Nanobody design against PmgA

The site on PmgA posed a mixed chemical problem: a helix with exposed nonpolar side chains and a glutamate among them lay beside strands offering backbone hydrogen bonds and a cluster of charges. A binder had to cover the nonpolar surface while giving the polar groups partners. Every structure and every effect on binding described here was computed, not measured.

Target sequence: MANNNEIDPLLTLELSGVKTYESQEEAWGARLYEWLNTYQGEVYGDPSWGNVLPQFKHEPTNLSHVQIAVEAMLLQKLTVDLSDIPISGLSVAEGDAFDKLKISIRIRDITITQDVVL

Starting nanobody: QVQLVESGGGLVQPGGSLRLSCAASGFSFSSSNVNLLGWFRQAPGQGLEAVAAIRGSGGSTYYADSVKGRFTISRDNSKNTLYLQMNSLRAEDTAVYYCAAEVRPTYYDQNFFLYWGQGTLVTVSS

Folding the sequences together gives this model.
């Protein structure tokens, strides 16, 4: 019995309302990808929604205290903005350049990874 | 399997102190299997707030501005226990406090997985 179909995210309802578990995870992934590319304050009518990564602009991405601060704030914001998505993991590491941060977010069996320029 | 059990919550007067504990089982704090250990809280009618965290390697810490200087996160790897020492408590610290751990559950896991405790209630009131 699939509880995922009963909790379809608002952004993906019309795409996955009757889909299998894999379709729901793909819908959650799409909403997460949108969130990672939307800064807080960019949404008219809901200025609190969105990530806070611009607060860390120009911070060195290889420093452990920067990485933990980003990880804590992302987890806090994800649980508020995307409270219906069952986040099962979050990691933050130095990307492939000093000004890039690699963010990985796991939802059940899938992982969304994105490099973000700070 | 990974489990986190919080204890030490309760009723305390403003200005008082409490020490929260989070006993972990199913993994070891002293291994490279730990990415992050942390405390989060949720006050009535509010969203989740990150309170304090400690990185698995190197011991770097994070504190929310609202608790800096009053709260101290620490761990005892020999007891597999995470602590939050809360001093100079205020009414706005009233919340359910959750322990969180991001770990590899087994040595062959390639990814870290996030686990939560059930929460412990802290009430700061006259």
């Amino acid at each position: 019995m699939a509880n995922n179909n009963e909790i379809d995210p608002l952004l993906t309802l019309e795409l996955s309302g009757v889909k299998t578990y894999e379709s729901q995870e793909e819908a959650w992934g799409a909403r997460l990808y949108e969130w990672l590319n939307t800064y807080q304050g960019e949404v008219y009518g809901d200025p609190s929604w969105g990530n806070v990564l611009p607060q860390f602009k120009h911070e060195p991405t290889n420093l452990s205290h920067v990485q933990i601060a980003v990880e804590a704030m992302l987890l806090q914001k994800l649980t508020v903005d995307l409270s219906d998505i069952p986040i099962s993991g979050l990691s933050v590491a130095e990307g492939d350049a000093f000004d890039k941060l690699k963010i990985s977010i796991r939802i059940r069996d899938i992982t969304i990874t994105q490099d973000v320029v700070l | 399997q990974v489990q986190l059990v919080e204890s030490g919550g309760g009723l305390v007067q403003p200005g008082g102190s409490l020490r929260l504990s989070c006993a972990a089982s199913g993994f070891s704090f002293s291994s490279s299997n730990v990415n992050l250990l942390g405390w989060f809280r949720q006050a009535p009618g509010q969203g989740l707030e990150a309170v304090a965290a400690i990185r698995g390697s190197g011991g770097s810490t994070y504190y929310a501005d609202s608790v800096k200087g009053r709260f101290t996160i620490s761990r005892d790897n020999s007891k597999n226990t995470l602590y939050l020492q809360m001093n100079s408590l205020r009414a706005e610290d009233t919340a359910v406090y959750y322990c969180a751990a991001e770990v590899r559950p087994t040595y062959y896991d390639q990814n870290f997985f996030l686990y939560w405790g059930q929460g412990t209630l802290v009430t700061v009131s006259s």

Numbering is sequential along each chain and follows no antibody scheme. In the starting model, CDR1, CDR2 and several framework residues covered the target helix from S64 to T79, while CDR3 reached target S88, L90 and R106. Each variant was built on and compared with the reference, meaning the best design up to that point.

Variant 1. G58D in CDR2 and N111R in CDR3 together improved predicted binding. Where glycine had made no steady contact, D58 hydrogen-bonded to target S64. R111 lay against target R106, as the asparagine had, despite their like charges. Binder F112 gained a backbone hydrogen bond to R106, and binder F113 lost its packing there. The added hydrogen bonds may have outweighed the repulsion, but neither change could be credited alone. Both were carried forward.

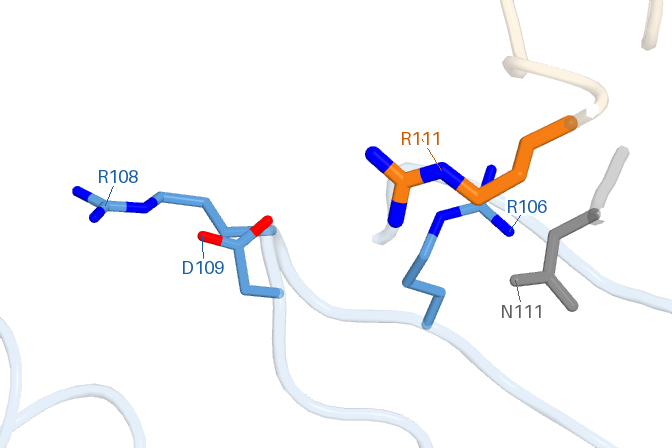
The N111R change near target R106, R108 and D109, with the old side chain in gray, the new one in orange and target residues in blue. In every panel, a dashed line is a polar contact in that particular model; the discussion ignores those that don't recur across predictions.

Variant 2. With L36H in CDR1 and R55Y in CDR2, predicted affinity fell. H36 kept the leucine's contact with target I68 but not with E71. Y55 still touched target S64 and I68, but lacked the arginine's salt bridge to E71 and its hydrogen bonds to Q67 and the V92 backbone. The nanobody settled in a different pose, perhaps because both positions let go of E71, and the reference stood.

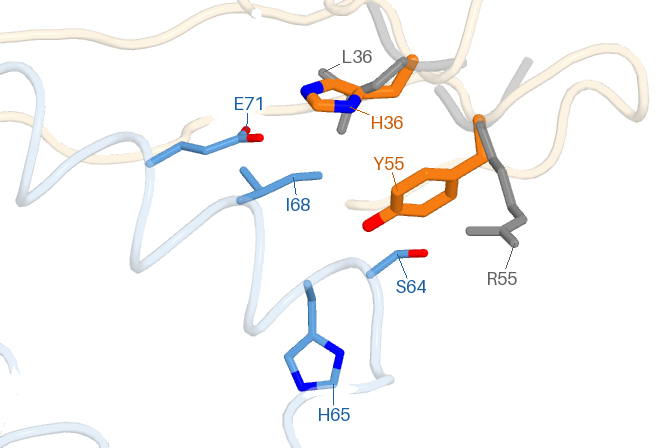
R55Y and L36H with target S64, H65, I68 and E71, the old binder laid onto the new pose.

Variant 3. R55N alone left predicted binding essentially unchanged. The shorter asparagine retained only the contact with target I68, giving up the salt bridge and both hydrogen bonds, while binder S60 picked up a contact with target H65. The contacts did not explain why so much could be lost at no apparent cost. R55 was retained.

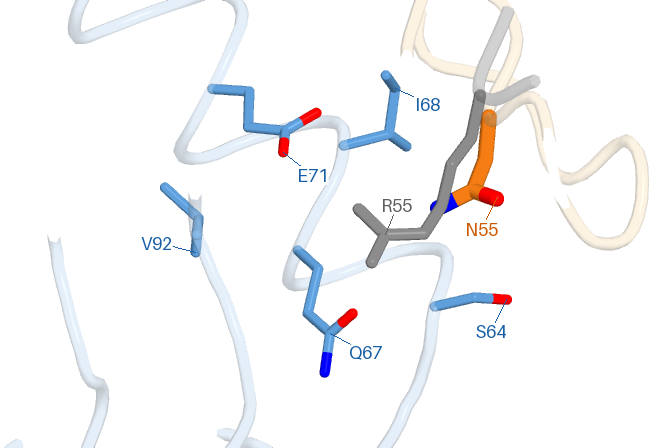
R55N with target S64, Q67, I68, E71 and V92.

Variant 4. The CDR2 pair D58S and S60R was predicted to be very harmful. In the reference, D58 hydrogen-bonded to target S64 and S60 rested against the same residue. The variant could not be placed reliably, so its contacts were unknown. A long arginine may not have fitted at this end of the helix, although removing the aspartate could also have mattered. Both changes were dropped.

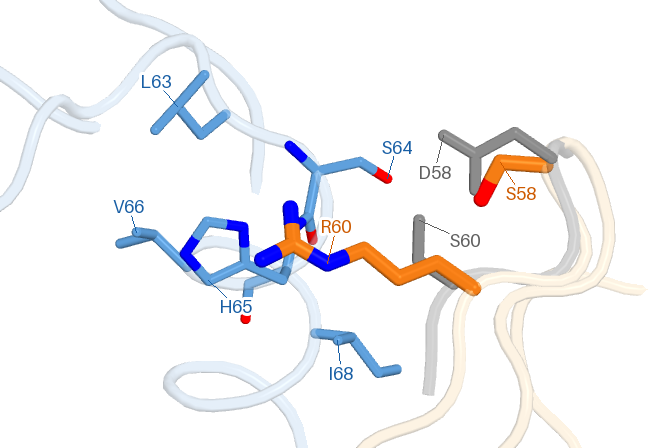
S60R and D58S near target S64, H65 and I68, the variant laid onto the earlier design's pose.

Variant 5. S60M in CDR2, combined with F113Y in CDR3, sharply reduced predicted binding. Binder S60 had sat against target S64, whereas F113 had only grazed target S88 and R106. No dependable pose emerged. Crowding by methionine was a plausible cause, but it could not be separated from the new tyrosine hydroxyl, and neither was kept.

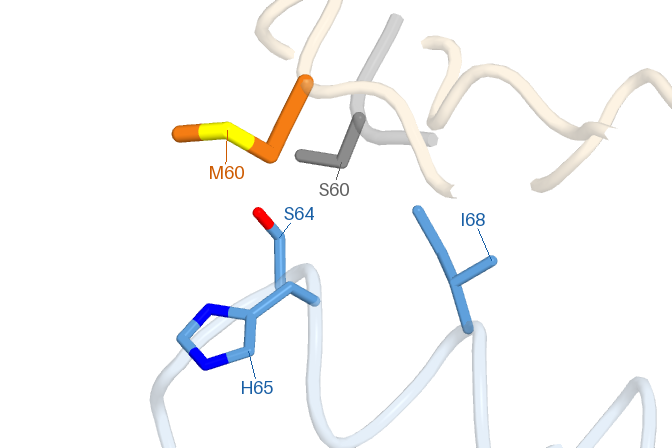
S60M with target S64, H65 and I68.

Variant 6. Carrying I54V and S60L, both in CDR2, this variant was expected to be a much weaker binder. I54 had made only marginal contact with target I68, and valine shortened it by one carbon. Leucine put a branched, nonpolar group where serine had met target S64. The complex was again uncertain, adding to the suspicion that position 60 had little room. The reference stayed.

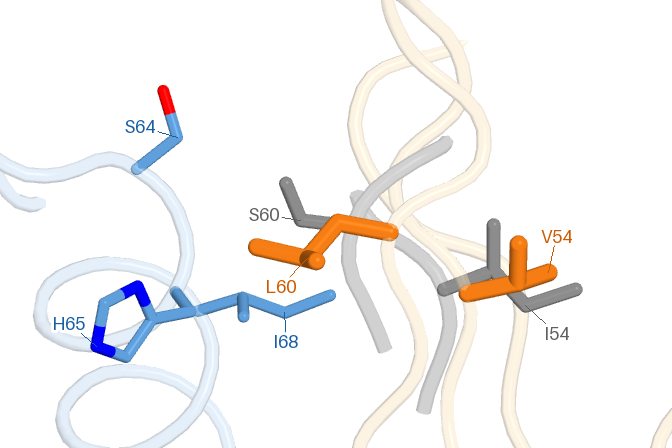
S60L and I54V with target S64, H65 and I68.

Variant 7. S28T in CDR1 and A53L in CDR2 raised predicted affinity. Position 28 had no steady target contact before or after. Alanine at 53 had touched only target I68, while leucine reached both I68 and A72, a helical turn apart. Elsewhere, binder N35 lost its hydrogen bond to target E71, binder S60 lost its packing against S64, and binder E102 no longer sat close to the like charge of E71. Fuller coverage of the nonpolar helix face was the likeliest reason for the gain, though A53L was not tested alone. Both changes entered the reference.

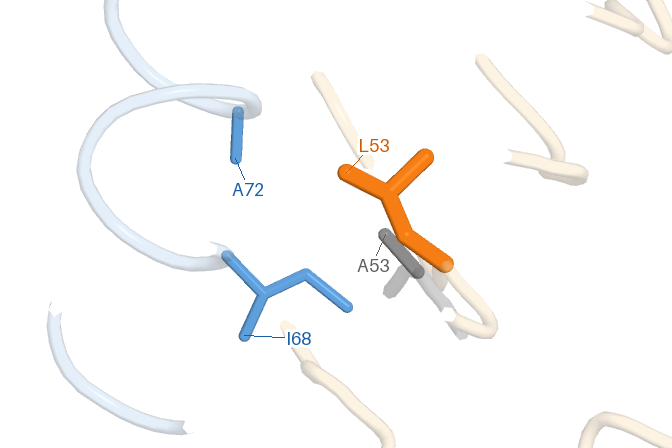
A53L with target I68 and A72.

Variant 8. The single change D58T reduced predicted binding. Threonine preserved the hydrogen bond to target S64 and even added packing against it, so the contacts did not account for the loss. The aspartate's charge, or the effect of a beta-branched residue on the loop, may have mattered. D58 remained.

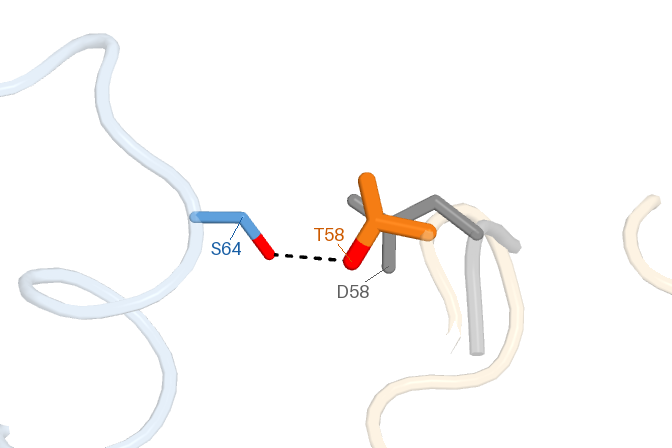
D58T beside target S64.

Variant 9. When N35Y in CDR1 was paired with D58G in CDR2, predicted affinity fell steeply. In the reference, N35 hydrogen-bonded to the backbone of target L90, and D58 to target S64. The variant had no trustworthy pose, and this result alone could not distinguish the effect of adding a ring from that of removing a carboxylate. It was set aside.

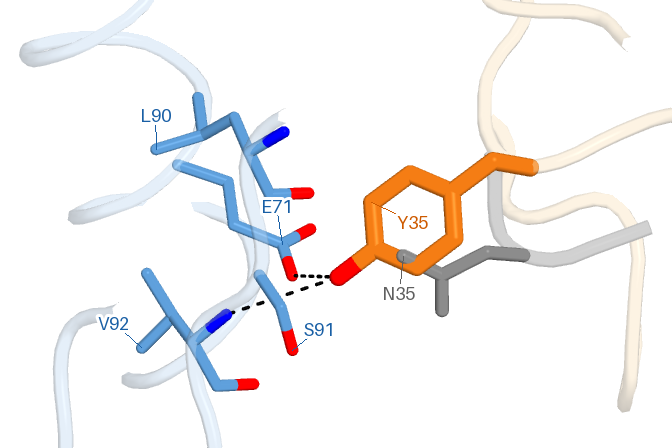
N35Y with target E71, L90, S91 and V92.

Variant 10. D58Y by itself was predicted to be strongly harmful. A large neutral ring replaced the short acidic partner of target S64, and no binding arrangement could be assigned with confidence. Here the loss belonged to position 58 alone, suggesting that an aromatic side chain suited this spot even less than threonine. The aspartate was kept.

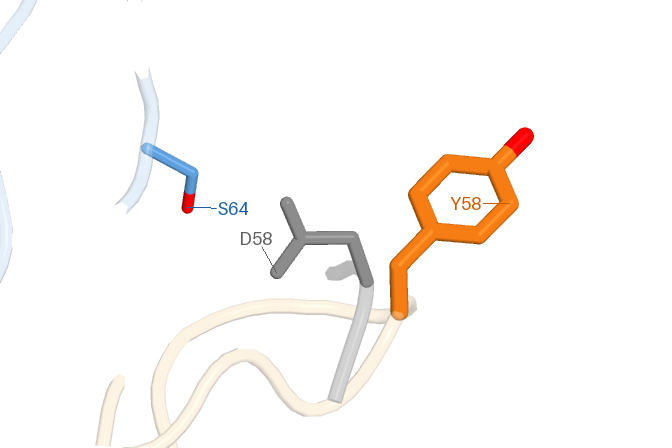
D58Y beside target S64, the variant laid onto the earlier design's pose.

Variant 11. Two tyrosines, S60Y in CDR2 and E102Y in CDR3, greatly reduced predicted binding. In the reference, S60 hydrogen-bonded to target S64, while E102 lay along target G89 and L90 and hydrogen-bonded to the L90 backbone. The variant's position on the target was unresolved. Either ring might have disrupted a close polar fit, and neither was adopted.

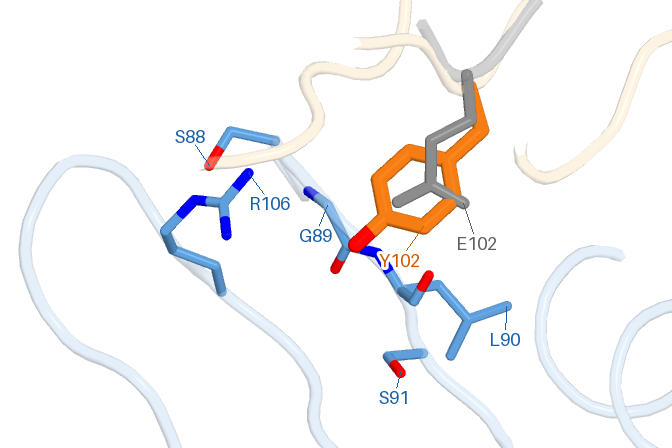
E102Y with target S88, G89, L90, S91 and R106, the variant laid onto the earlier design's pose.

Variant 12. D58E in CDR2 with F112P in CDR3 gave what was expected to be a weaker binder. Glutamate kept the negative charge but, one methylene longer, lost the hydrogen bond to target S64 and found no steady replacement. The pose changed, and the backbone at binder position 112 bonded to target S91 instead of R106. Proline may have reshaped CDR3, though its share of the loss was not isolated. The reference was left as it was.

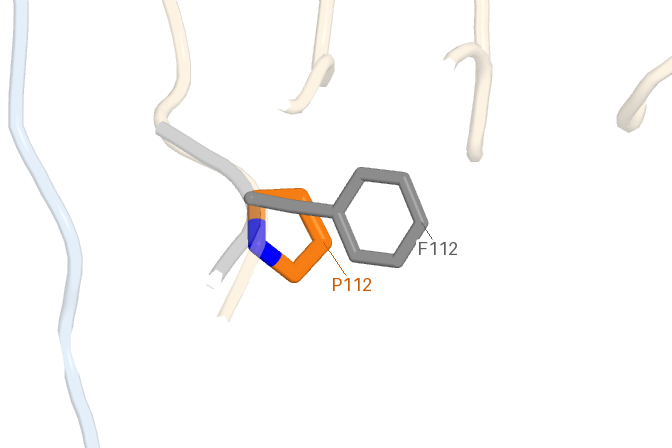
F112P, with the old binder laid onto the new pose and no target residue near enough to draw.

Variant 13. With N35Y alone, predicted affinity rose. The asparagine's hydrogen bond to the target L90 backbone gave way to tyrosine hydrogen bonds with target E71 and the V92 backbone, plus packing against E71 and S91. Binder L36 lost its contact with E71. The tyrosine appeared to bridge helix and strand, supplying both a broad surface and a polar tip, and it joined the reference. Variant 9 differed from this design only by D58G, which tied that earlier loss to the glycine in that background.

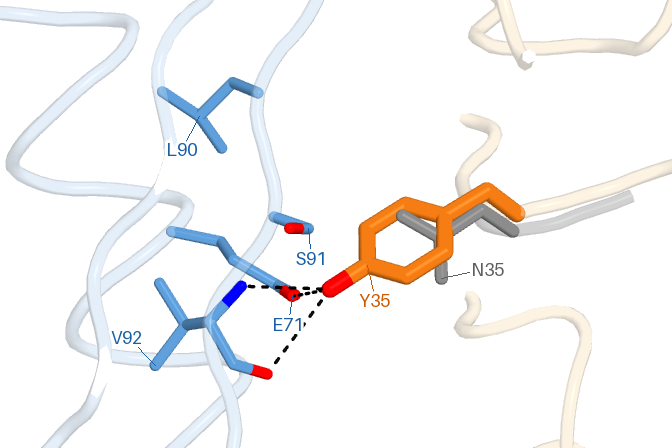
N35Y among target E71, L90, S91 and V92.

Variant 14. D58G in CDR2 and R111D in CDR3 were, as a pair, predicted to be harmless, with no clear gain. Glycine gave up the hydrogen bond to target S64. R111 had formed a salt bridge with target D109 while lying close to the positive R106; D111 still touched R106 and now formed a salt bridge with it. Only R111D separated this design from variant 9, so it compensated for the glycine, probably by turning repulsion into attraction. The reference kept D58 and R111.

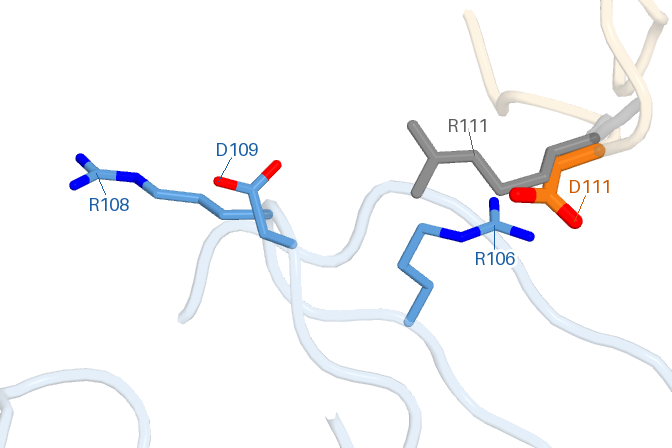
R111D with target R106, R108 and D109.

Variant 15. After R55V in CDR2 and F112Y in CDR3, predicted binding was much reduced. R55 had contacted target Q67, I68, E71 and the V92 backbone, while F112 had bonded to target R106 through its own backbone. No reliable complex was obtained. Since asparagine had been tolerated at 55 in an earlier reference, loss of the salt bridge seemed an incomplete explanation; valine's branched, nonpolar shape or the new hydroxyl at 112 may have contributed. Neither change was kept.

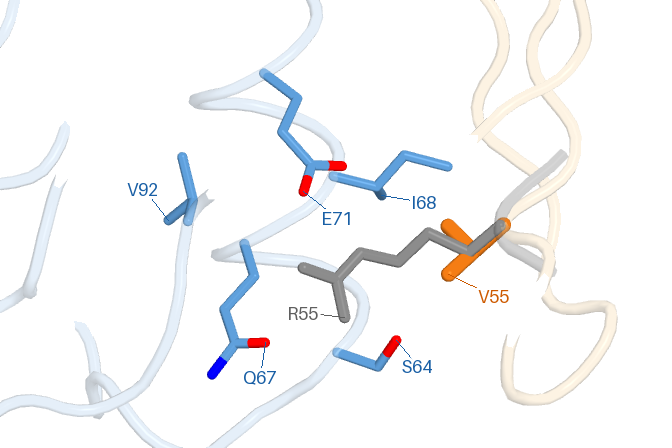
R55V with target S64, Q67, I68, E71 and V92, the variant laid onto the earlier design's pose.

The best design overall was variant 13, which carried S28T, N35Y, A53L, G58D and N111R. Its interface was modelled with confidence, and its predicted binding was greatly improved over the start.

Final sequence: QVQLVESGGGLVQPGGSLRLSCAASGFTFSSSNVYLLGWFRQAPGQGLEAVALIRGSDGSTYYADSVKGRFTISRDNSKNTLYLQMNSLRAEDTAVYYCAAEVRPTYYDQRFFLYWGQGTLVTVSS

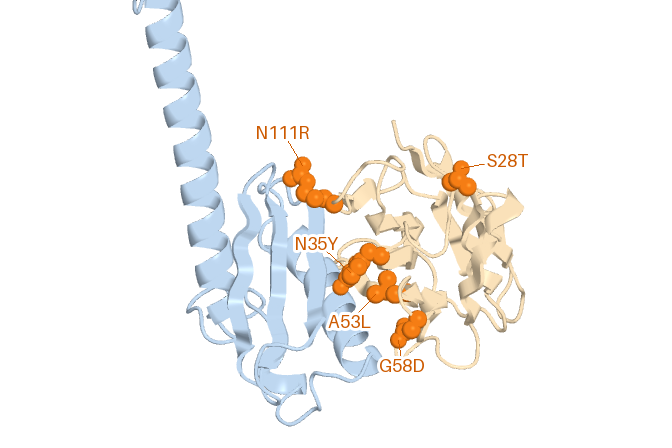
The whole final complex, with the target in pale blue, the binder in pale orange and side chains that differ from the start as orange spheres.

Overall, the predictions favored nonpolar coverage of the target helix, bordered by well-fitted polar groups. Binder L36, L53 and Y62 covered target I68, with the latter two extending to A72. Framework F40, L48 and A50 met target L75, T79 and Q76, though these three and Y62 were never varied. Tyrosine was favored at binder position 35, linking target E71 to the V92 backbone. Binder R55 made the same link, yet asparagine had served about as well there. In CDR3, E102 and L114 bonded to the target's strand backbone, and the F112 backbone to target R106.

Near target S64, the predictions favored short polar side chains: aspartate at binder position 58 and serine at 60. Threonine and tyrosine at 58 were disfavored, and glycine matched the final design only alongside D111; combining D58 with D111 remained untested. Tyrosine or valine at 55 and replacements at 36, 102 or 112 appeared only in unfavorable pairs, so their individual costs were uncertain. The most consistent thing to avoid was bulk at 60, where every larger residue, though always accompanied by a second change, came with a large fall in predicted affinity.